The target is an adhesin from Aeromonas.

Target sequence: MKTYIALAIIPLSAFAPQSQAENRVDLGSQALSNIRGAMGVNMVAGNNNQQGNLAAIALSGPAIVQFSQQNQSTTNLNGNQSVAILGSALSQSQGLVGINQGAGEANQQLNAFALSLDDSGIGVVTDINLSTSVAKTPSGKVPSNTTTSIYLDDNALTGSKGVIQVNQVTGQGNQAVNMVSLPLAGAVTTSP

Starting minibinder: MTSDEALKLMKRLAREELEKQKKEAKEKGKRVTPKIVVQLLLIFDEDGELLYKQINVQTEIVEA

Backbone model:
């Protein structure tokens, strides 16, 4: 006795994944805790991103930071973009903490810090030149279903002292700069 | 204010500003693109007291 069963084979490629590349950057719980001094963290997912943490510290005279960066991208951004600092990451930090997190394309992120320890000196952050050329590929239709998440946990950086500079960026062609000059400009003290 | 109190406040303000910009865009028949910047700058003294704070939230708004 022979029984014939016709089985419709649905090709697995009917569910072929679309290009669903997720750009996700997480700094995990407890990461980089109890740091003393100067710490720069650069984290990025995606293409043609540029990140920097710059510090100039002068024992005498001025402390000067200058920076120039050129970027170009022809890639369209697709998929979900996510950056997170989770849990107690970077807790108990003392001194200078600079963090750049990016998810996407052709983003430029910079933390700049200038400190003069000289009584007559000043910190100077000047001539920050960021340039980005992004090809004209957005047709004016940016996918409305693209999920964007930027998260910084309530417990992150707890117990920190000093200077904290954070740049969190998603998307394409962003330029994000934190600049600190110490002593702060414009403070003048006169004695009687 | 303590460093923990200042940091928590700054995070909350940044989240609220982002949601405000999204809401305002939607009310005008527009939307926020995936192009988003969130920046925090905090300066604490050696005792953990806040000396300076700044947040910046930037979005790109387009027709819906």
């Amino acid at each position: 006795m022979k029984t014939y069963i016709a089985l419709a084979i649905i090709p697995l490629s009917a569910f072929a994944p679309q290009s669903q590349a997720e750009n996700r950057v997480d700094l995990g719980s407890q990461a980089l805790s109890n740091i003393r001094g100067a710490m720069g963290v650069n984290m990025v997912a995606g293409n043609n991103n540029q990140q920097g943490n710059l510090a100039a510290i002068a024992l005498s005279g001025p402390a000067i930071v200058q920076f120039s960066q050129q970027n170009q991208s022809t890639t369209n951004l697709n998929g979900n973009q996510s950056v997170a600092i989770l849990g107690s990451a970077l807790s108990q930090s003392q001194g200078l903490v600079g963090i750049n997190q990016g998810a996407g394309e052709a983003n430029q992120q910079l933390n700049a810090f200038a400190l003069s320890l000289d009584d007559s000196g000043i910190g100077v952050v000047t001539d920050i030149n960021l340039s980005t050329s992004v090809a004209k590929t957005p047709s004016g239709k940016v996918p409305s279903n693209t999920t964007t998440s930027i998260y910084l946990d309530d417990n992150a950086l707890t117990g920190s002292k000093g200077v904290i500079q954070v740049n969190q960026v998603t998307g394409q062609g962003n330029q994000a700069v934190n600049m600190v000059s110490l002593p702060l400009a414009g403070a003048v003290t006169t004695s009687p | 204010m303590t460093s923990d109190e200042a940091l928590k406040l700054m995070k909350r303000l940044a989240r609220e500003e982002l949601e405000k910009q999204k809401k305002e865009a939607k009310e005008k028949g527009k939307r926020v693109t995936p192009k988003i910047v969130v920046q925090l700058l905090l300066i604490f003294d050696e005792d953990g007291e806040l000396l300076y704070k700044q947040i910046n939230v930037q979005t790109e708004i387009v027709e819906a």

All structures and binding effects described here are computed estimates that have not been tested experimentally.

## Mutant 1

Combining p.Pro34Ser and p.Leu40Met leaves predicted binding essentially unchanged. In the binder's loop before strand 2, serine keeps proline's backbone hydrogen bonds but loses its packing against target Val142 and Thr146. On strand 2, methionine gains contact with target Leu152 and Val166. The effects may cancel, and the starting design remains the reference, the best design so far.

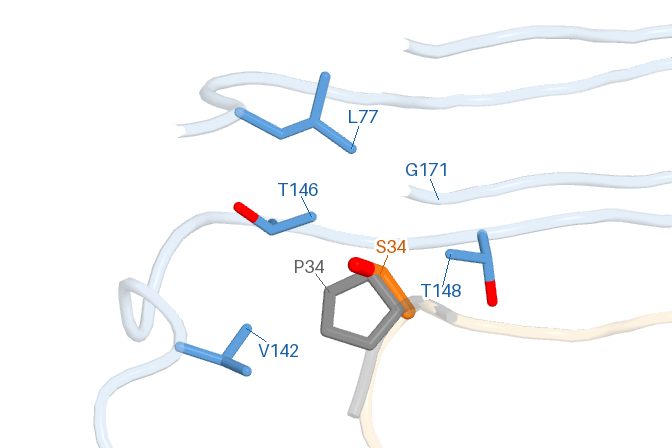
The p.Pro34Ser change (old side chain gray, new orange) near target Val142, Thr146 and Gly171 (blue). Each close-up shows one of several predicted models, with close polar atoms joined by dashes; the text goes by what most predictions agree on, which may be fewer bonds.

## Mutant 2

With p.Pro34Ser and p.Leu42Pro, predicted binding is much weaker. In the reference, binder Leu42 on strand 2 pairs its backbone with target Ile164. Proline lacks an amide hydrogen and probably disrupts this pairing, although the mutant cannot be placed reliably on the target.

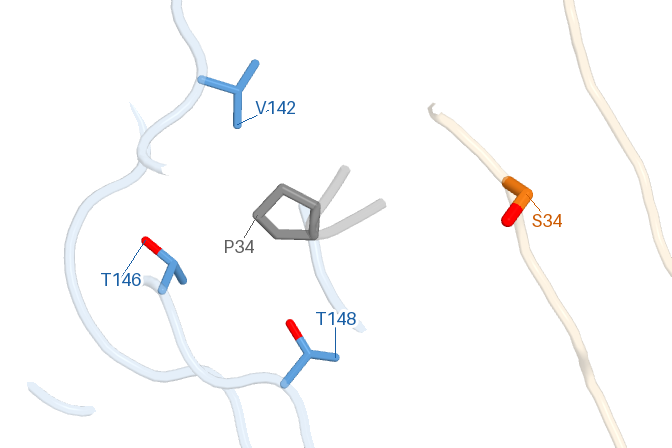
The p.Pro34Ser change, superimposed on the reference pose, near target Val142, Thr146 and Thr148.

## Mutant 3

The p.Arg31Gly and p.Leu40Phe mutant underperforms in silico, and its pose is uncertain. Glycine removes the strand 1 side chain that hydrogen-bonds to the backbone of target Val142, while a rigid phenyl ring may crowd the pairing at target Val166. Either could be responsible.

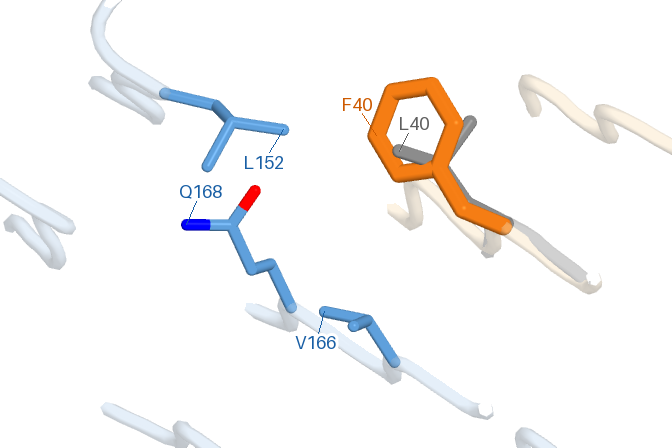
The p.Leu40Phe change beside target Leu152, Val166 and Gln168.

## Mutant 4

Together, p.Leu40Asp and p.Asp45Glu are predicted to diminish binding greatly. No dependable pose emerges. Binder Asp45, in a loop, only grazes target Lys161, so the likelier cause is the charge introduced at position 40, near hydrophobic target Leu152 and Val166.

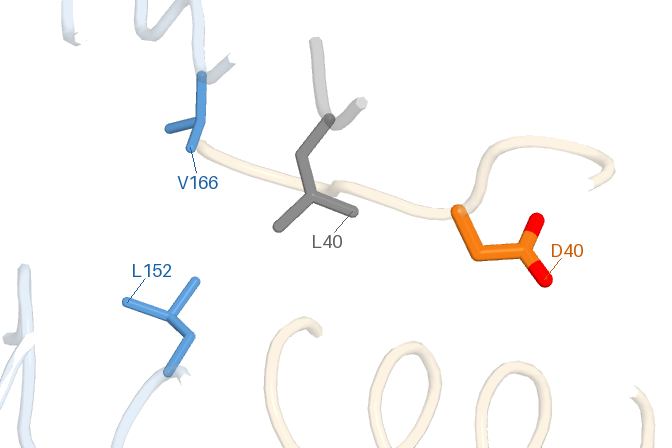
The p.Leu40Asp change, superimposed on the reference pose, beside target Leu152 and Val166.

## Mutant 5

The design carrying p.Ser3Gln and p.Pro34Met is expected to be a weaker binder. Glutamine may be too long to reproduce the hydrogen bond from Ser3, on binder helix 1, to the backbone of target Ser160, and methionine removes proline's constraint on the loop. Without a reliable pose, both explanations are tentative.

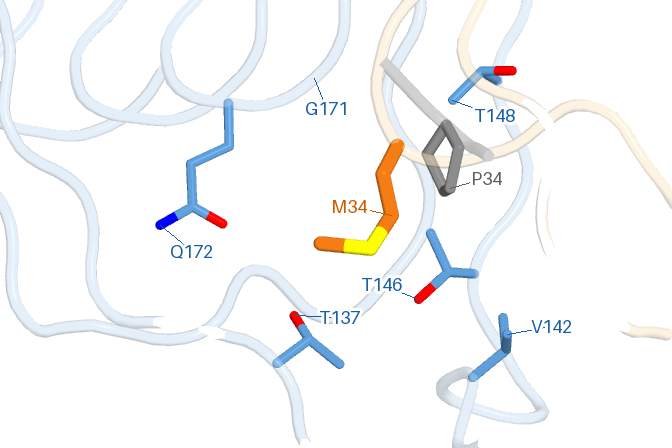
The p.Pro34Met change near target Val142, Thr146 and Gly171.

## Mutant 6

The changes p.Thr33Ser and p.Leu41Ser are predicted to boost binding substantially. Binder loop residue 33 loses its contact with target Val142, while residue 41 on strand 2 trades packing against target Val180 for a hydrogen bond to Asn178. That target asparagine also gains contacts with binder Gln39, which leaves target Ala176 to binder Val37, and with the backbone of binder Leu40. A small polar residue at 41 plausibly lets the strand settle against Asn178. Both changes enter the reference.

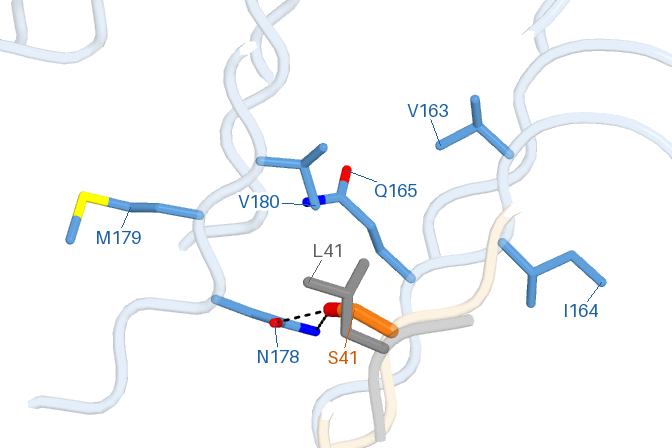
The p.Leu41Ser change among target Gln165, Asn178 and Val180.

## Mutant 7

Introducing p.Ile36Ala and p.Gln39Asn gives a design far inferior by the score. Both shorten side chains on binder strand 2. Alanine still touches target Ile150, though it offers less hydrophobic surface. Asparagine retains the hydrogen bond to target Asn167 but loses glutamine's packing against Asn167 and Asn178 and its bond to the Val177 backbone, suggesting that reach matters here.

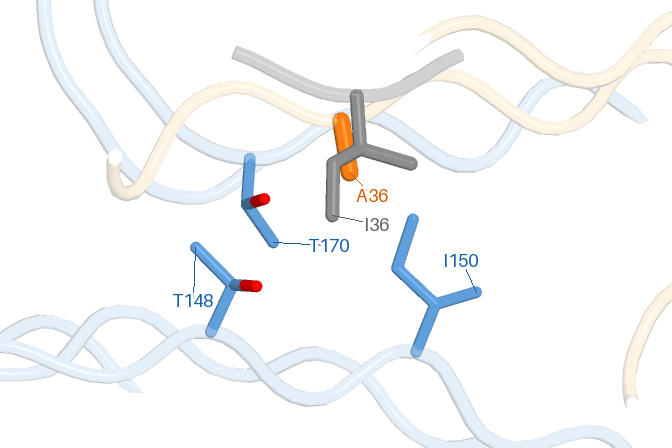
The p.Ile36Ala change beside target Thr148, Ile150 and Thr170.

## Mutant 8

The p.Pro34Gly and p.Ser41Asn mutant outperforms the reference in silico. Glycine gives up packing against target Leu77, Val142 and Thr146 but preserves the loop's backbone hydrogen bonds. Asparagine replaces serine's bond to target Asn178 with bonds to Gln165 and the Met179 backbone, and rests against Asn178 and Val180. The larger amide seems to fill this partly polar site more fully, although its effect is not isolated. Both changes are carried forward.

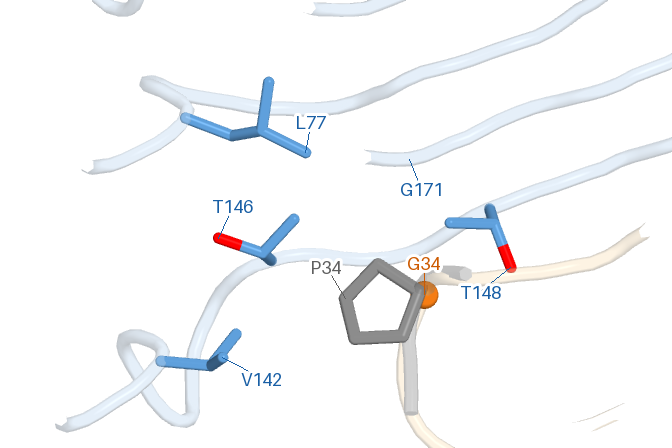
The p.Pro34Gly change near target Leu77, Val142 and Thr146.

## Mutant 9

For p.Gln39Asn with p.Lys53Tyr, predicted binding is weaker. Binder position 53, on strand 3, makes no stable target contact with either residue. Asn39 again bonds to target Asn167 without reaching Val177 or Asn178, which strengthens the inference that glutamine's extra methylene is useful.

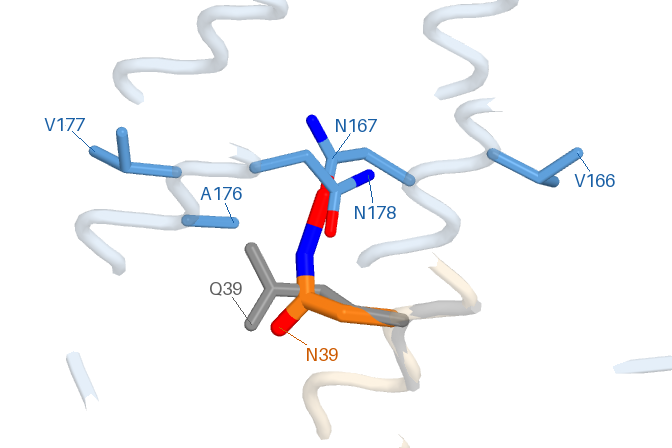
The p.Gln39Asn change among target Asn167, Val177 and Asn178.

## Mutant 10

The combination of p.Ile36Asn, p.Asn41Ser and p.Asp45Gly underperforms in silico. Polar Asn36 loses the binder isoleucine's packing against target Ile150, and Ser41 reverts to bonding with target Asn178 alone. Loop position 45 remains marginal to the interface, so the lost contacts on strand 2 are the more probable cause.

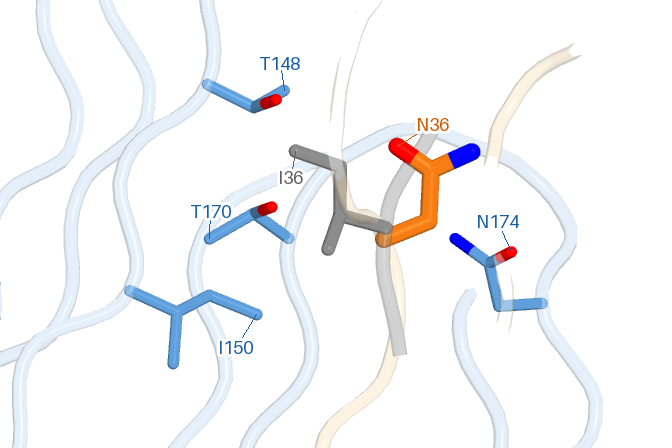
The p.Ile36Asn change beside target Thr148, Ile150 and Thr170.

## Mutant 11

Pairing p.Lys35Arg with p.Tyr52Ile is predicted to diminish binding. In the binder loop, arginine keeps lysine's contact with target Asn174 and adds hydrogen bonds to the backbones of Gln172 and Gly173. On strand 3, isoleucine keeps tyrosine's contact with target Val180 but no longer reaches Leu184. Losing the aromatic ring may outweigh the new bonds.

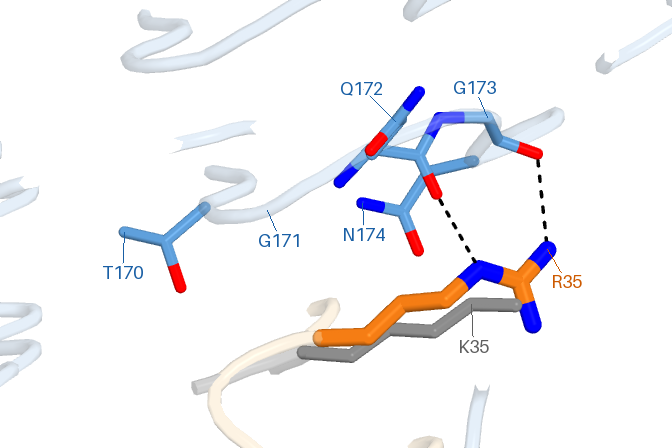
The p.Lys35Arg change near target Gln172, Gly173 and Asn174.

## Mutant 12

With p.Ile36Arg, p.Val38Lys and p.Tyr52Gln, the design is expected to be a much weaker binder. On binder strand 2, Arg36 leaves target Ile150 for Gly140 and Asn174, while Lys38 puts a charged side chain where valine lay against Ile150. Binder Gln52 loses tyrosine's packing with target Val180 and Leu184 and merely brushes the surface. These hydrophobic patches appear poorly suited to polar partners.

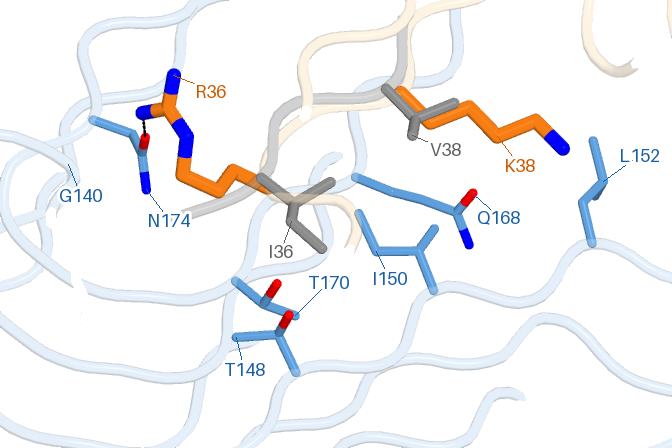
The p.Ile36Arg and p.Val38Lys changes near target Gly140, Ile150 and Asn174.

## Mutant 13

The p.Val38Ile, p.Leu40Met and p.Glu46Gln mutant is superior by the score. Binder residues 38 and 40 stay paired with target Gln168 and Val166, but lose, respectively, packing against Ile150 and a backbone bond to Asn178. In the following loop, the backbone of binder Gln46 bonds to target Lys161, which glutamate scarcely contacted. Helix 1 also exchanges contacts: binder Ser3 gains bonds to the target backbone at Leu157, Gly159 and Ser160, while binder Asp4, Leu7 and Lys11 lose interactions. This mixed picture does not clearly explain the gain. All three changes join the reference.

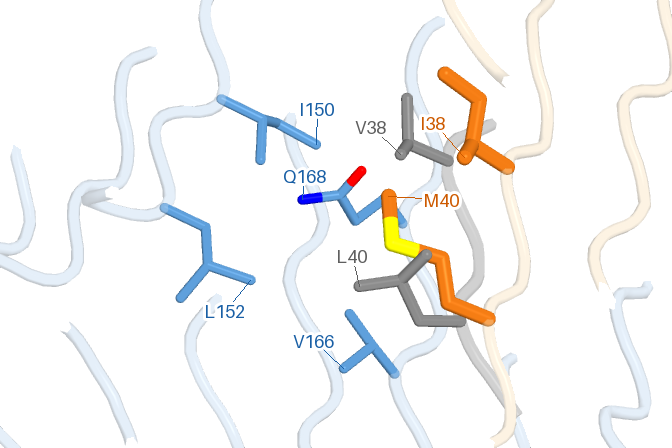
The p.Leu40Met and p.Val38Ile changes beside target Ile150, Leu152, Val166 and Gln168.

## Mutant 14

After p.Lys35Asn, p.Met40Ile and p.Asn41Leu, predicted binding is far weaker. Binder Asn35 adds contacts with target Gly171 and Gln172, and Ile40 maintains the strand pairing. Leucine at 41 still touches target Val180 but cannot supply asparagine's hydrogen bonds to Gln165 and Asn178. This is the likeliest cost, consistent with the gain in mutant 6, where leucine was removed.

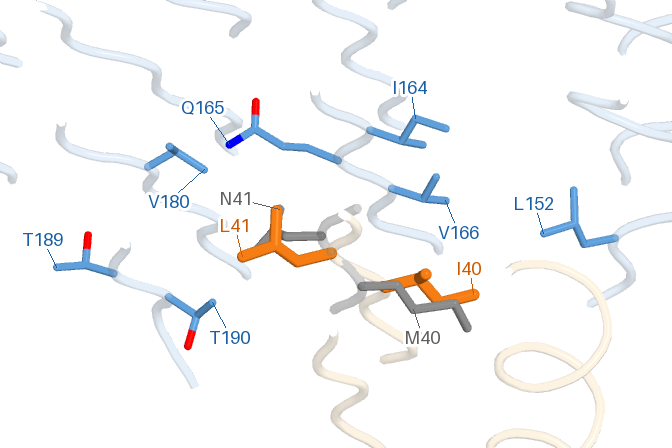
The p.Asn41Leu and p.Met40Ile changes among target Gln165, Val166 and Val180.

## Mutant 15

The design with p.Leu7Asn, p.Leu42Glu and p.Gln54Met underperforms severely in silico. On binder helix 1, Asn7 loses leucine's packing against target Leu152, Asp154 and Ala156, and Ser3 loses its bonds to the target backbone. Binder Glu42 stays paired with target Ile164 but brings a charge near that hydrophobic residue. Position 54 on strand 3, previously without a stable contact, only skims target Asn178. A loosened helix and a poorly accommodated charge could both contribute.

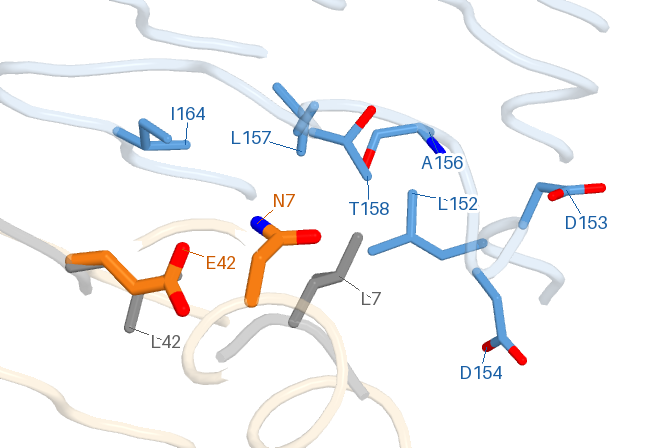
The p.Leu7Asn and p.Leu42Glu changes near target Leu152, Asp154, Ala156 and Ile164.

## Preferences of the target

Mutant 13 is the best design overall, with a confidently modeled interface and much stronger predicted binding than the start. It carries p.Thr33Ser, p.Pro34Gly, p.Val38Ile, p.Leu40Met, p.Leu41Asn and p.Glu46Gln.

Final sequence: MTSDEALKLMKRLAREELEKQKKEAKEKGKRVSGKIVIQMNLIFDQDGELLYKQINVQTEIVEA

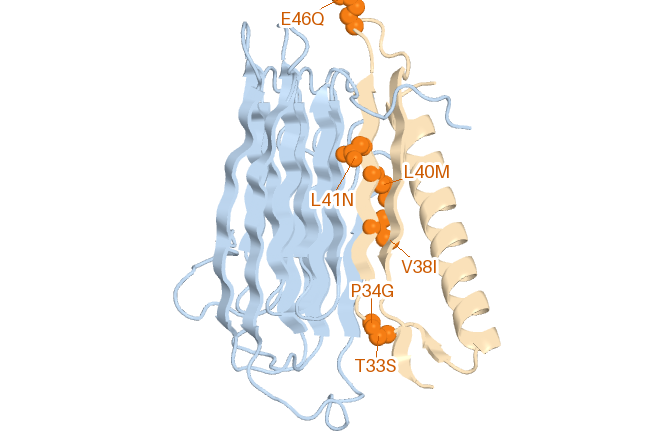
The final complex, with the target pale blue, the binder pale orange and side chains that differ from the start as orange spheres.

Because every mutant combines changes, preferences at single positions are inferences. The predictions favor a binder strand, residues 36 to 44, whose backbone pairs with the target from Thr170 to Gly162. Its even positions suit hydrophobic side chains, here Ile36, Ile38, Met40, Leu42 and Phe44. On the opposite face, amides are favored in the middle: Gln39 to span target Asn167, Val177 and Asn178, and Asn41 to bond with target Gln165 and Asn178. Around this strand, binder Ser3 and Leu7 hold the helix against the target, Lys11 forms a salt bridge with target Asp154, and aromatic Tyr52 reaches target Leu184. The predictions disfavor proline within the strand, polar or charged replacements on its hydrophobic face or at position 7, shorter side chains at 39 and 52, and leucine at 41.